The binder covers a patch of a Sphingobacteriaceae plasmid stabilization protein where a strand lies beside helices, and hydrophobic side chains sit among lysines.

Target: MDYGLYFLDEVKSDIREAKDLYKTQKPGLEKRFAQEIKKSILKLQNHPKSYEIRYKNIRSVFTEVFPYAIHFFIDDKLKQVVIIAILHQSRNQNINQDR

Starting nanobody: QVQLQESGGGLVQAGGSLRLSCTASGRISSDYETGWFRQAPGKDREFVAAIDKHEIFIDNAGSVKGRFTISRDNAKNTVYLQMNSLKPEDTAVYYCAAIDLGSGYTVDGVDYWGQGTQVTVSS

Structure prediction before any mutation:
Amino acid sequence: MDYGLYFLDEVKSDIREAKDLYKTQKPGLEKRFAQEIKKSILKLQNHPKSYEIRYKNIRSVFTEVFPYAIHFFIDDKLKQVVIIAILHQSRNQNINQDR
Amino acid sequence: QVQLQESGGGLVQAGGSLRLSCTASGRISSDYETGWFRQAPGKDREFVAAIDKHEIFIDNAGSVKGRFTISRDNAKNTVYLQMNSLKPEDTAVYYCAAIDLGSGYTVDGVDYWGQGTQVTVSS
Repeated sequence: MDYGLYFLDEVKSDIREAKDLYKTQKPGLEKRFAQEIKKSILKLQNHPKSYEIRYKNIRSVFTEVFPYAIHFFIDDKLKQVVIIAILHQSRNQNINQDR
Repeated sequence: QVQLQESGGGLVQAGGSLRLSCTASGRISSDYETGWFRQAPGKDREFVAAIDKHEIFIDNAGSVKGRFTISRDNAKNTVYLQMNSLKPEDTAVYYCAAIDLGSGYTVDGVDYWGQGTQVTVSS
């Protein structure tokens, strides 16, 4: 049974900032970043409860190629994975204070 | 379970503009991007632009960047392709597509196609 997806508005900024960073490094790299994020979201949708809770009800999945983490919680009532942040790994510790 | 209906195609002079619309019957889940592919005579179907339901993922093919803008109106279940500064090379059948999130912008990643609308750009 697949979970639906929901994104907090702040995630739009997270993705834009990361894409801008990678585009500045090398044009085209931002598209590869976006593809990895999309694939990671699909993987976590299949088995969202298999990812450990890192803080309160928030779970994290780390991308394999880019040093980013996707932070989410599960809304069991609505059967949704709620994506709350997509951040560089160096910023992970402050997610609950920022969001 | 999604049916896609394009409109807005036609004949236009080079340098002109057209706006394509794609209306979905039923609700497209956030597991899909909605976008456009095109197929010129004698060529393979190629990606043009895509946008997701939450406007988190927005992308354009390099060949149309700066000239084409994709947008959406969720209240109308409609995605738009604003095509400016049209060139004869833009002549193609334009297909609306429901693209699996994370599948890439290949033909194999599309679950639902529209019937296509002809855009012809005269020199």

Numbering is sequential along each chain, with no antibody scheme. All structures and binding effects here are computed, not measured.

At the start, the binder's CDR2 rests His54, Ile56 and Phe57 against the target. Glu33 in CDR1 and Leu101 and Tyr105 in CDR3 converge on target Lys38.

## Mutant 1: E55W

Computed against the starting design, E55W is strongly negative for binding. Glu55 in CDR2 only grazes target Lys12, yet the mutant has no reliable bound position. A bulky, neutral ring may suit that lysine less than an acid does. Glu55 stays.

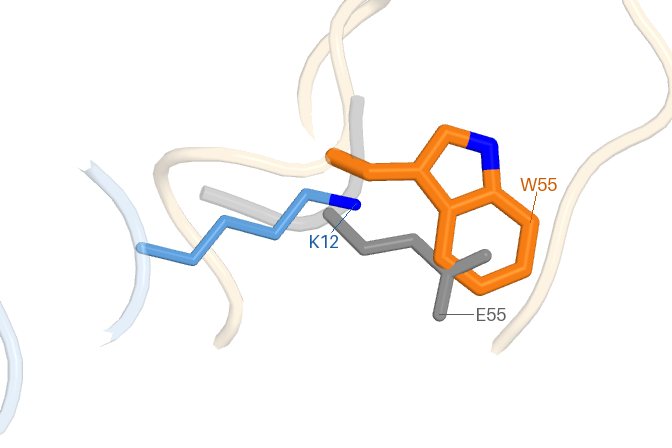
E55W beside target Lys12, with the old side chain gray, the new one orange and target residues blue. Here and below, any dashes link polar atoms that lie close in one sampled model; some don't hold up in repeat predictions, and the text doesn't count them.

## Mutant 2: S30D

For binding to the target, S30D is predicted to be beneficial. Ser30 in CDR1 brushes target Leu5, whereas aspartate settles against it. Binder Asp59 also gains a salt bridge to target Lys19, and either contact may contribute. This becomes the running best.

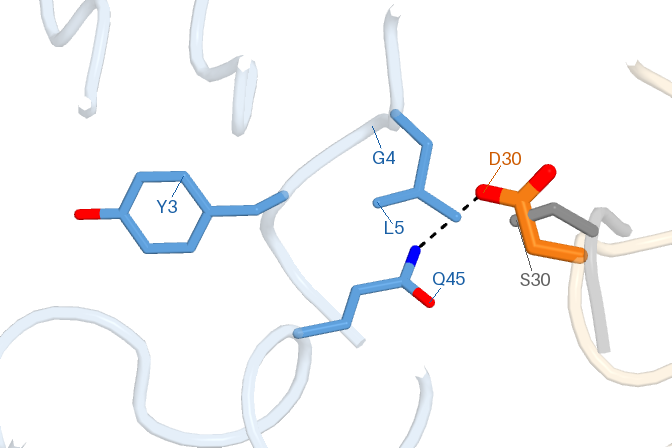
S30D near target Tyr3, Gly4, Leu5 and Gln45, with the old binder laid onto the new pose.

## Mutant 3: F57M

The F57M variant is predicted to bind much less strongly. Phe57 in CDR2 lies against target Ile15, Ile37, Lys38 and Ile41, and with methionine no dependable pose emerges. A flexible chain seems a poor substitute for the broad ring. The swap is dropped.

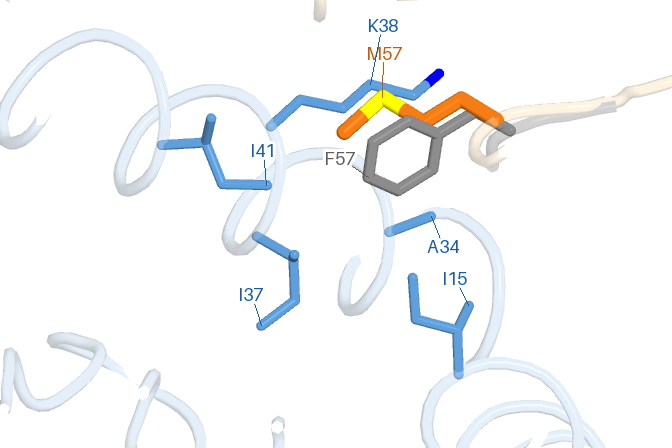
F57M laid onto the earlier pose, among target Ile15, Ala34, Ile37, Lys38 and Ile41.

## Mutant 4: H54F and S103A

After H54F and S103A, the binder is predicted to bind more tightly. In CDR2, Phe54 keeps histidine's contacts with target Leu5 and Phe7 and adds Tyr6. In CDR3, Ala103 skims target Gln35, where serine had no steady partner. Binder Ile56 picks up target Val11, while binder Phe57 loses target Ile15 and the bridge to target Lys19 disappears.

A more hydrophobic ring plausibly suits the strand, but neither swap is isolated here. Both carry forward.

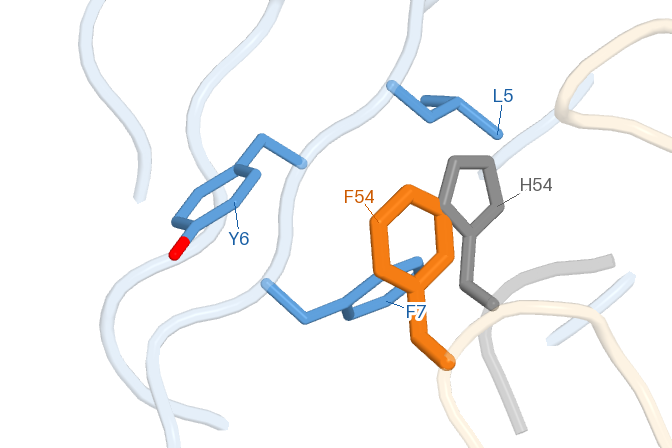
H54F against target Leu5, Tyr6 and Phe7.

## Mutant 5: Y105F

Introduced into the running best, Y105F produces a large predicted loss in binding. Tyr105 hydrogen-bonds to target Lys38, which phenylalanine hardly reaches. Only the hydroxyl is removed, so that bond appears important, and a new salt bridge from binder Asp59 to the same lysine does not compensate. Tyr105 stays.

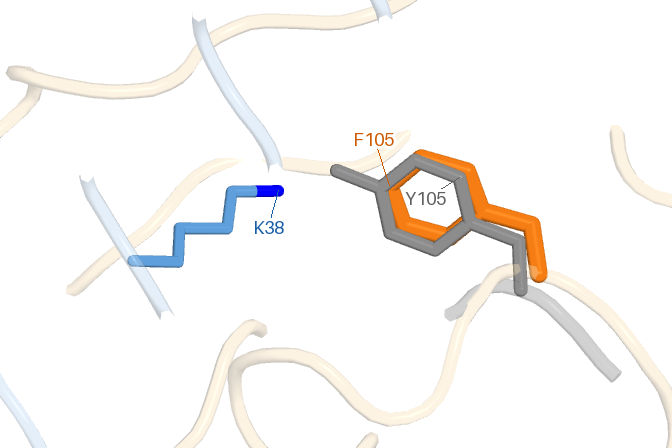
Y105F beside target Lys38.

## Mutant 6: D30S

Computed against the running best, D30S is negative for binding. Asp30 now both leans on target Leu5 and hydrogen-bonds to its backbone. Serine keeps the packing but loses the bond, perhaps because it is too short. Asp30 stays.

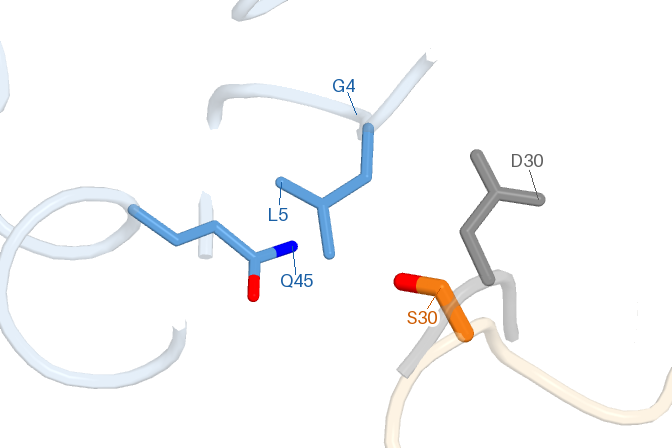
D30S near target Gly4, Leu5 and Gln45.

## Mutant 7: I56W and F57L

For predicted binding, I56W with F57L is highly detrimental. Binder Ile56 fits against target Phe7, Val11, Lys12 and Ile15, and binder Phe57 against target Ile37, Lys38 and Ile41. The mutant cannot be placed with confidence. Crowding by tryptophan, a gap left by leucine, or both could be responsible. Neither is kept.

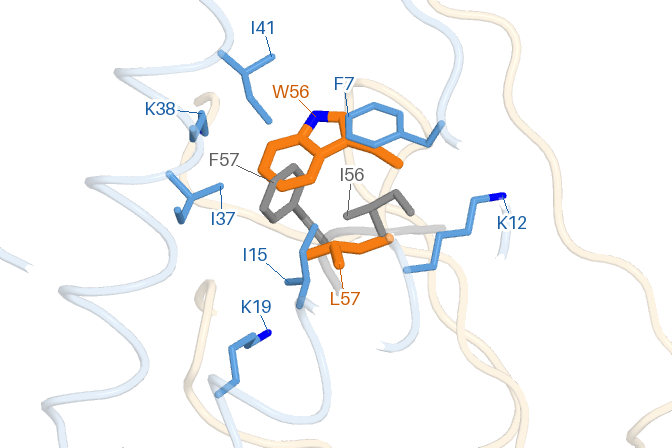
I56W and F57L among target Phe7, Lys12, Ile15, Lys19, Ile37, Lys38 and Ile41.

## Mutant 8: F57R

The F57R variant is expected to bind far less strongly. The ring's packing against target Ile37, Lys38 and Ile41 is gone, and the binder takes a different pose in which arginine just reaches target Leu42. A positive charge is presumably unwelcome among isoleucines and beside a lysine. Phe57 stays.

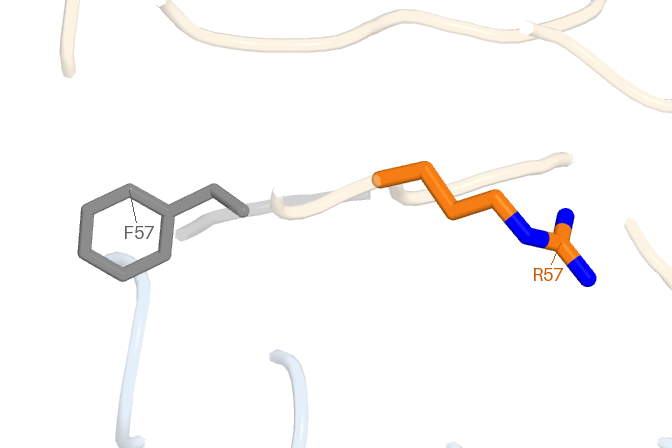
F57R with the old binder laid onto the new pose and no target residue close enough to draw.

## Mutant 9: D31N

After D31N, the binder is expected to bind more tightly. Asp31 in CDR1 makes only glancing contact with target Leu5, Leu42 and Gln45, whereas asparagine hydrogen-bonds to that glutamine. The amide can donate a hydrogen bond, and losing the charge may also help near the leucines. This becomes the running best.

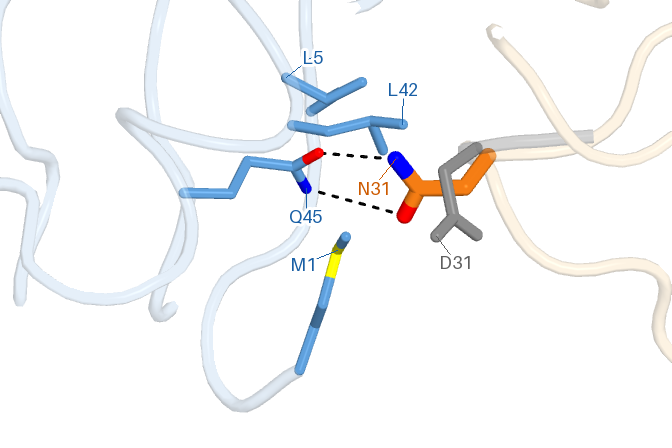
D31N near target Met1, Leu5, Leu42 and Gln45.

## Mutant 10: F54L and A103Q

Introduced together, F54L and A103Q produce a large loss in modelled binding. Beforehand, Phe54 covers target Leu5, Tyr6 and Phe7, and binder Ala103 skims target Gln35. Afterwards there is no trustworthy pose, so contacts cannot apportion the loss. Both swaps are dropped.

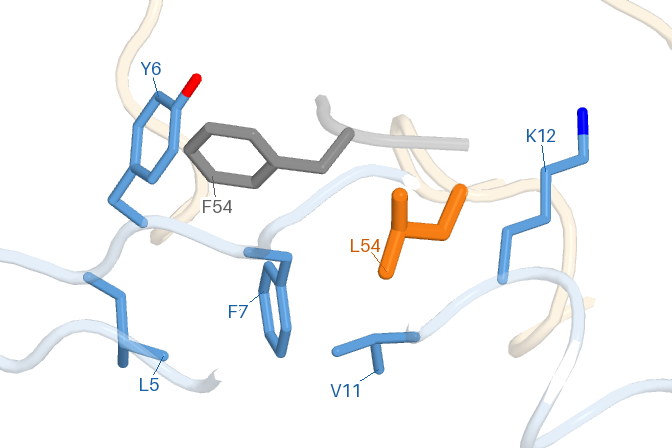
F54L near target Leu5, Tyr6, Phe7, Val11 and Lys12.

## Mutant 11: F57M

Computed against the current running best, F57M is strongly negative for binding. Phe57's fit against target Ile37, Lys38 and Ile41 again gives way to an uncertain pose. The swaps adopted since mutant 3 do not seem to make the ring dispensable, and it stays.

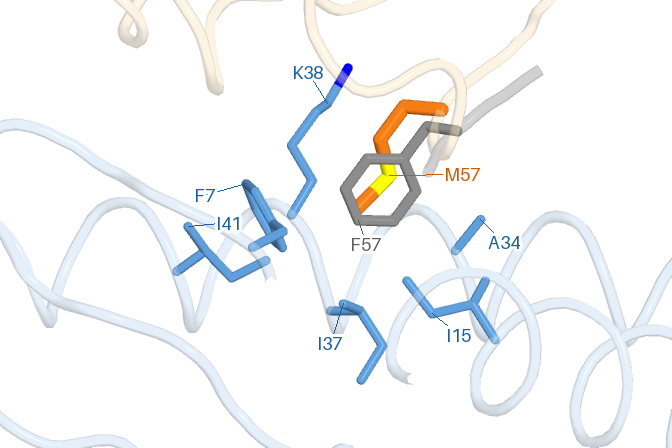
F57M among target Phe7, Ile15, Ala34, Ile37, Lys38 and Ile41.

## Mutant 12: I58Y and L101Y

For binding to the target, I58Y with L101Y is expected to be highly detrimental. Ile58 in CDR2 hydrogen-bonds through its backbone to target Lys19, while Leu101 in CDR3 rests on target Lys38 and Leu42. The mutant finds no convincing placement. Either tyrosine may be too bulky, and neither is kept.

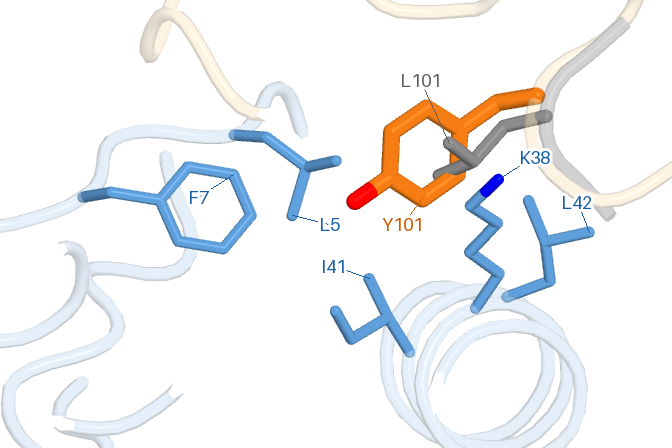
L101Y laid onto the earlier pose, near target Leu5, Phe7, Lys38, Ile41 and Leu42.

## Mutant 13: N31Y

The N31Y variant is predicted to bind about as strongly as the running best. Tyrosine trades the hydrogen bond to target Gln45 for bonds to the backbone of target Tyr3 and Gly4, and lies against target Leu5, Ile41, Leu42 and Gln45. Binder Leu101 also gains target Ile41.

However, binder Ile56 loses target Val11 and Ile15, and binder Asp59 loses a salt bridge to target Lys31. The gains and losses appear to cancel, and Asn31 stays.

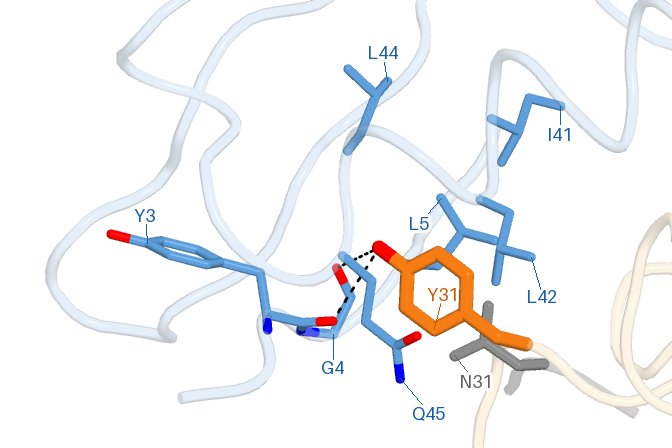
N31Y among target Tyr3, Gly4, Leu5, Ile41, Leu42, Leu44 and Gln45.

## Mutant 14: F54L

After F54L alone, the binder is predicted to bind much more loosely. Phenylalanine spans target Leu5, Tyr6 and Phe7, while leucine yields no reliable pose. Hydrophobicity seems insufficient without the flat ring, and this swap could by itself explain mutant 10. Phe54 stays.

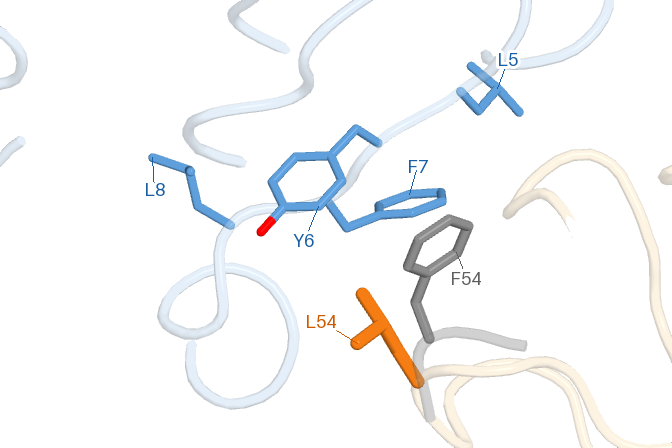
F54L beside target Leu5, Tyr6, Phe7 and Leu8.

## Mutant 15: D30W

Introduced into the running best, D30W produces a predicted loss in binding. Tryptophan extends the packing from target Leu5 to Leu42 and Gln45, but the hydrogen bond to the Leu5 backbone disappears, as does binder Asn31's bond to target Gln45. The added surface apparently cannot repay them. Asp30 stays.

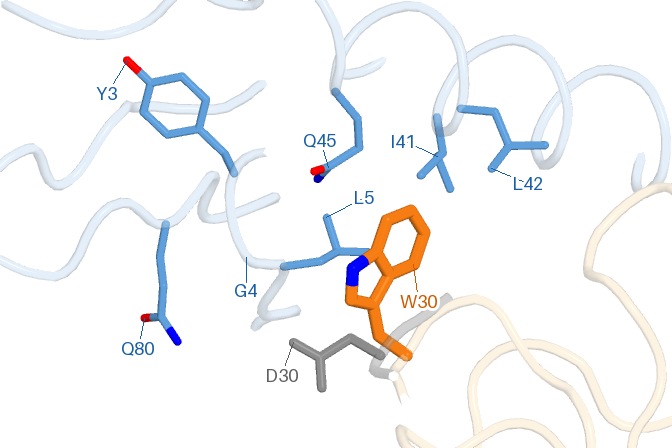
D30W near target Tyr3, Gly4, Leu5, Ile41, Leu42, Gln45 and Gln80.

## Mutant 16: G102S

Computed against the running best, G102S is strongly negative for binding. The backbone of Gly102 in CDR3 hydrogen-bonds to target Gln35. Serine merely brushes target Gln35 and Leu42, and binder Asp59 loses its bridge to target Lys31. The loop may need glycine's small size or backbone freedom. Gly102 stays.

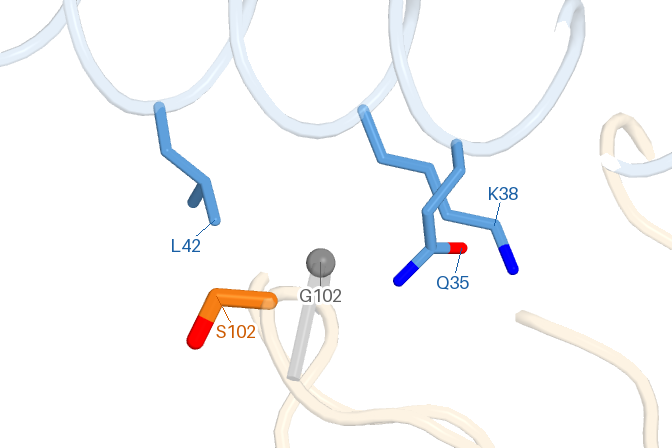
G102S near target Gln35, Lys38 and Leu42.

## What the target wants

The overall best is mutant 9, carrying S30D, D31N, H54F and S103A. It has a confidently modelled interface and is predicted to bind far better than the start.

Final design: QVQLQESGGGLVQAGGSLRLSCTASGRISDNYETGWFRQAPGKDREFVAAIDKFEIFIDNAGSVKGRFTISRDNAKNTVYLQMNSLKPEDTAVYYCAAIDLGAGYTVDGVDYWGQGTQVTVSS

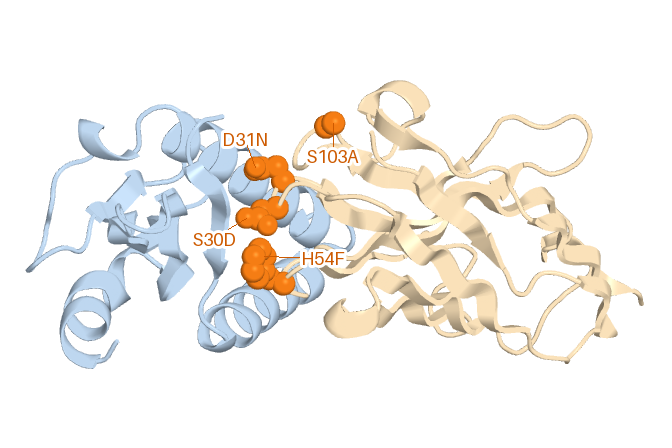
The final complex, with the target pale blue, the binder pale orange and side chains that differ from the start as orange spheres.

The predictions favor a hydrophobic CDR2 core: Phe54 on the target's Leu5–Phe7 strand, binder Ile56 between that strand and a helix, and binder Phe57 on target Ile37, Lys38 and Ile41. Around target Lys38 they favor keeping binder Tyr105's hydroxyl, alongside Glu33's salt bridge and Leu101's packing.

At the edges, they favor compact residues with specific polar partners: binder Asp30 with the target's Leu5 backbone, Asn31 with target Gln45, and Gly102 with target Gln35. Binder Glu55 and Asp59 pair with target Lys12 and Lys31, respectively.

In the binder, the predictions argue against replacing the rings at 54 and 57 with nonaromatic side chains, putting tryptophan at 30 or 55, or giving 102 even a serine side chain. Position 31 tolerates tyrosine, but its extra contacts bring no predicted gain.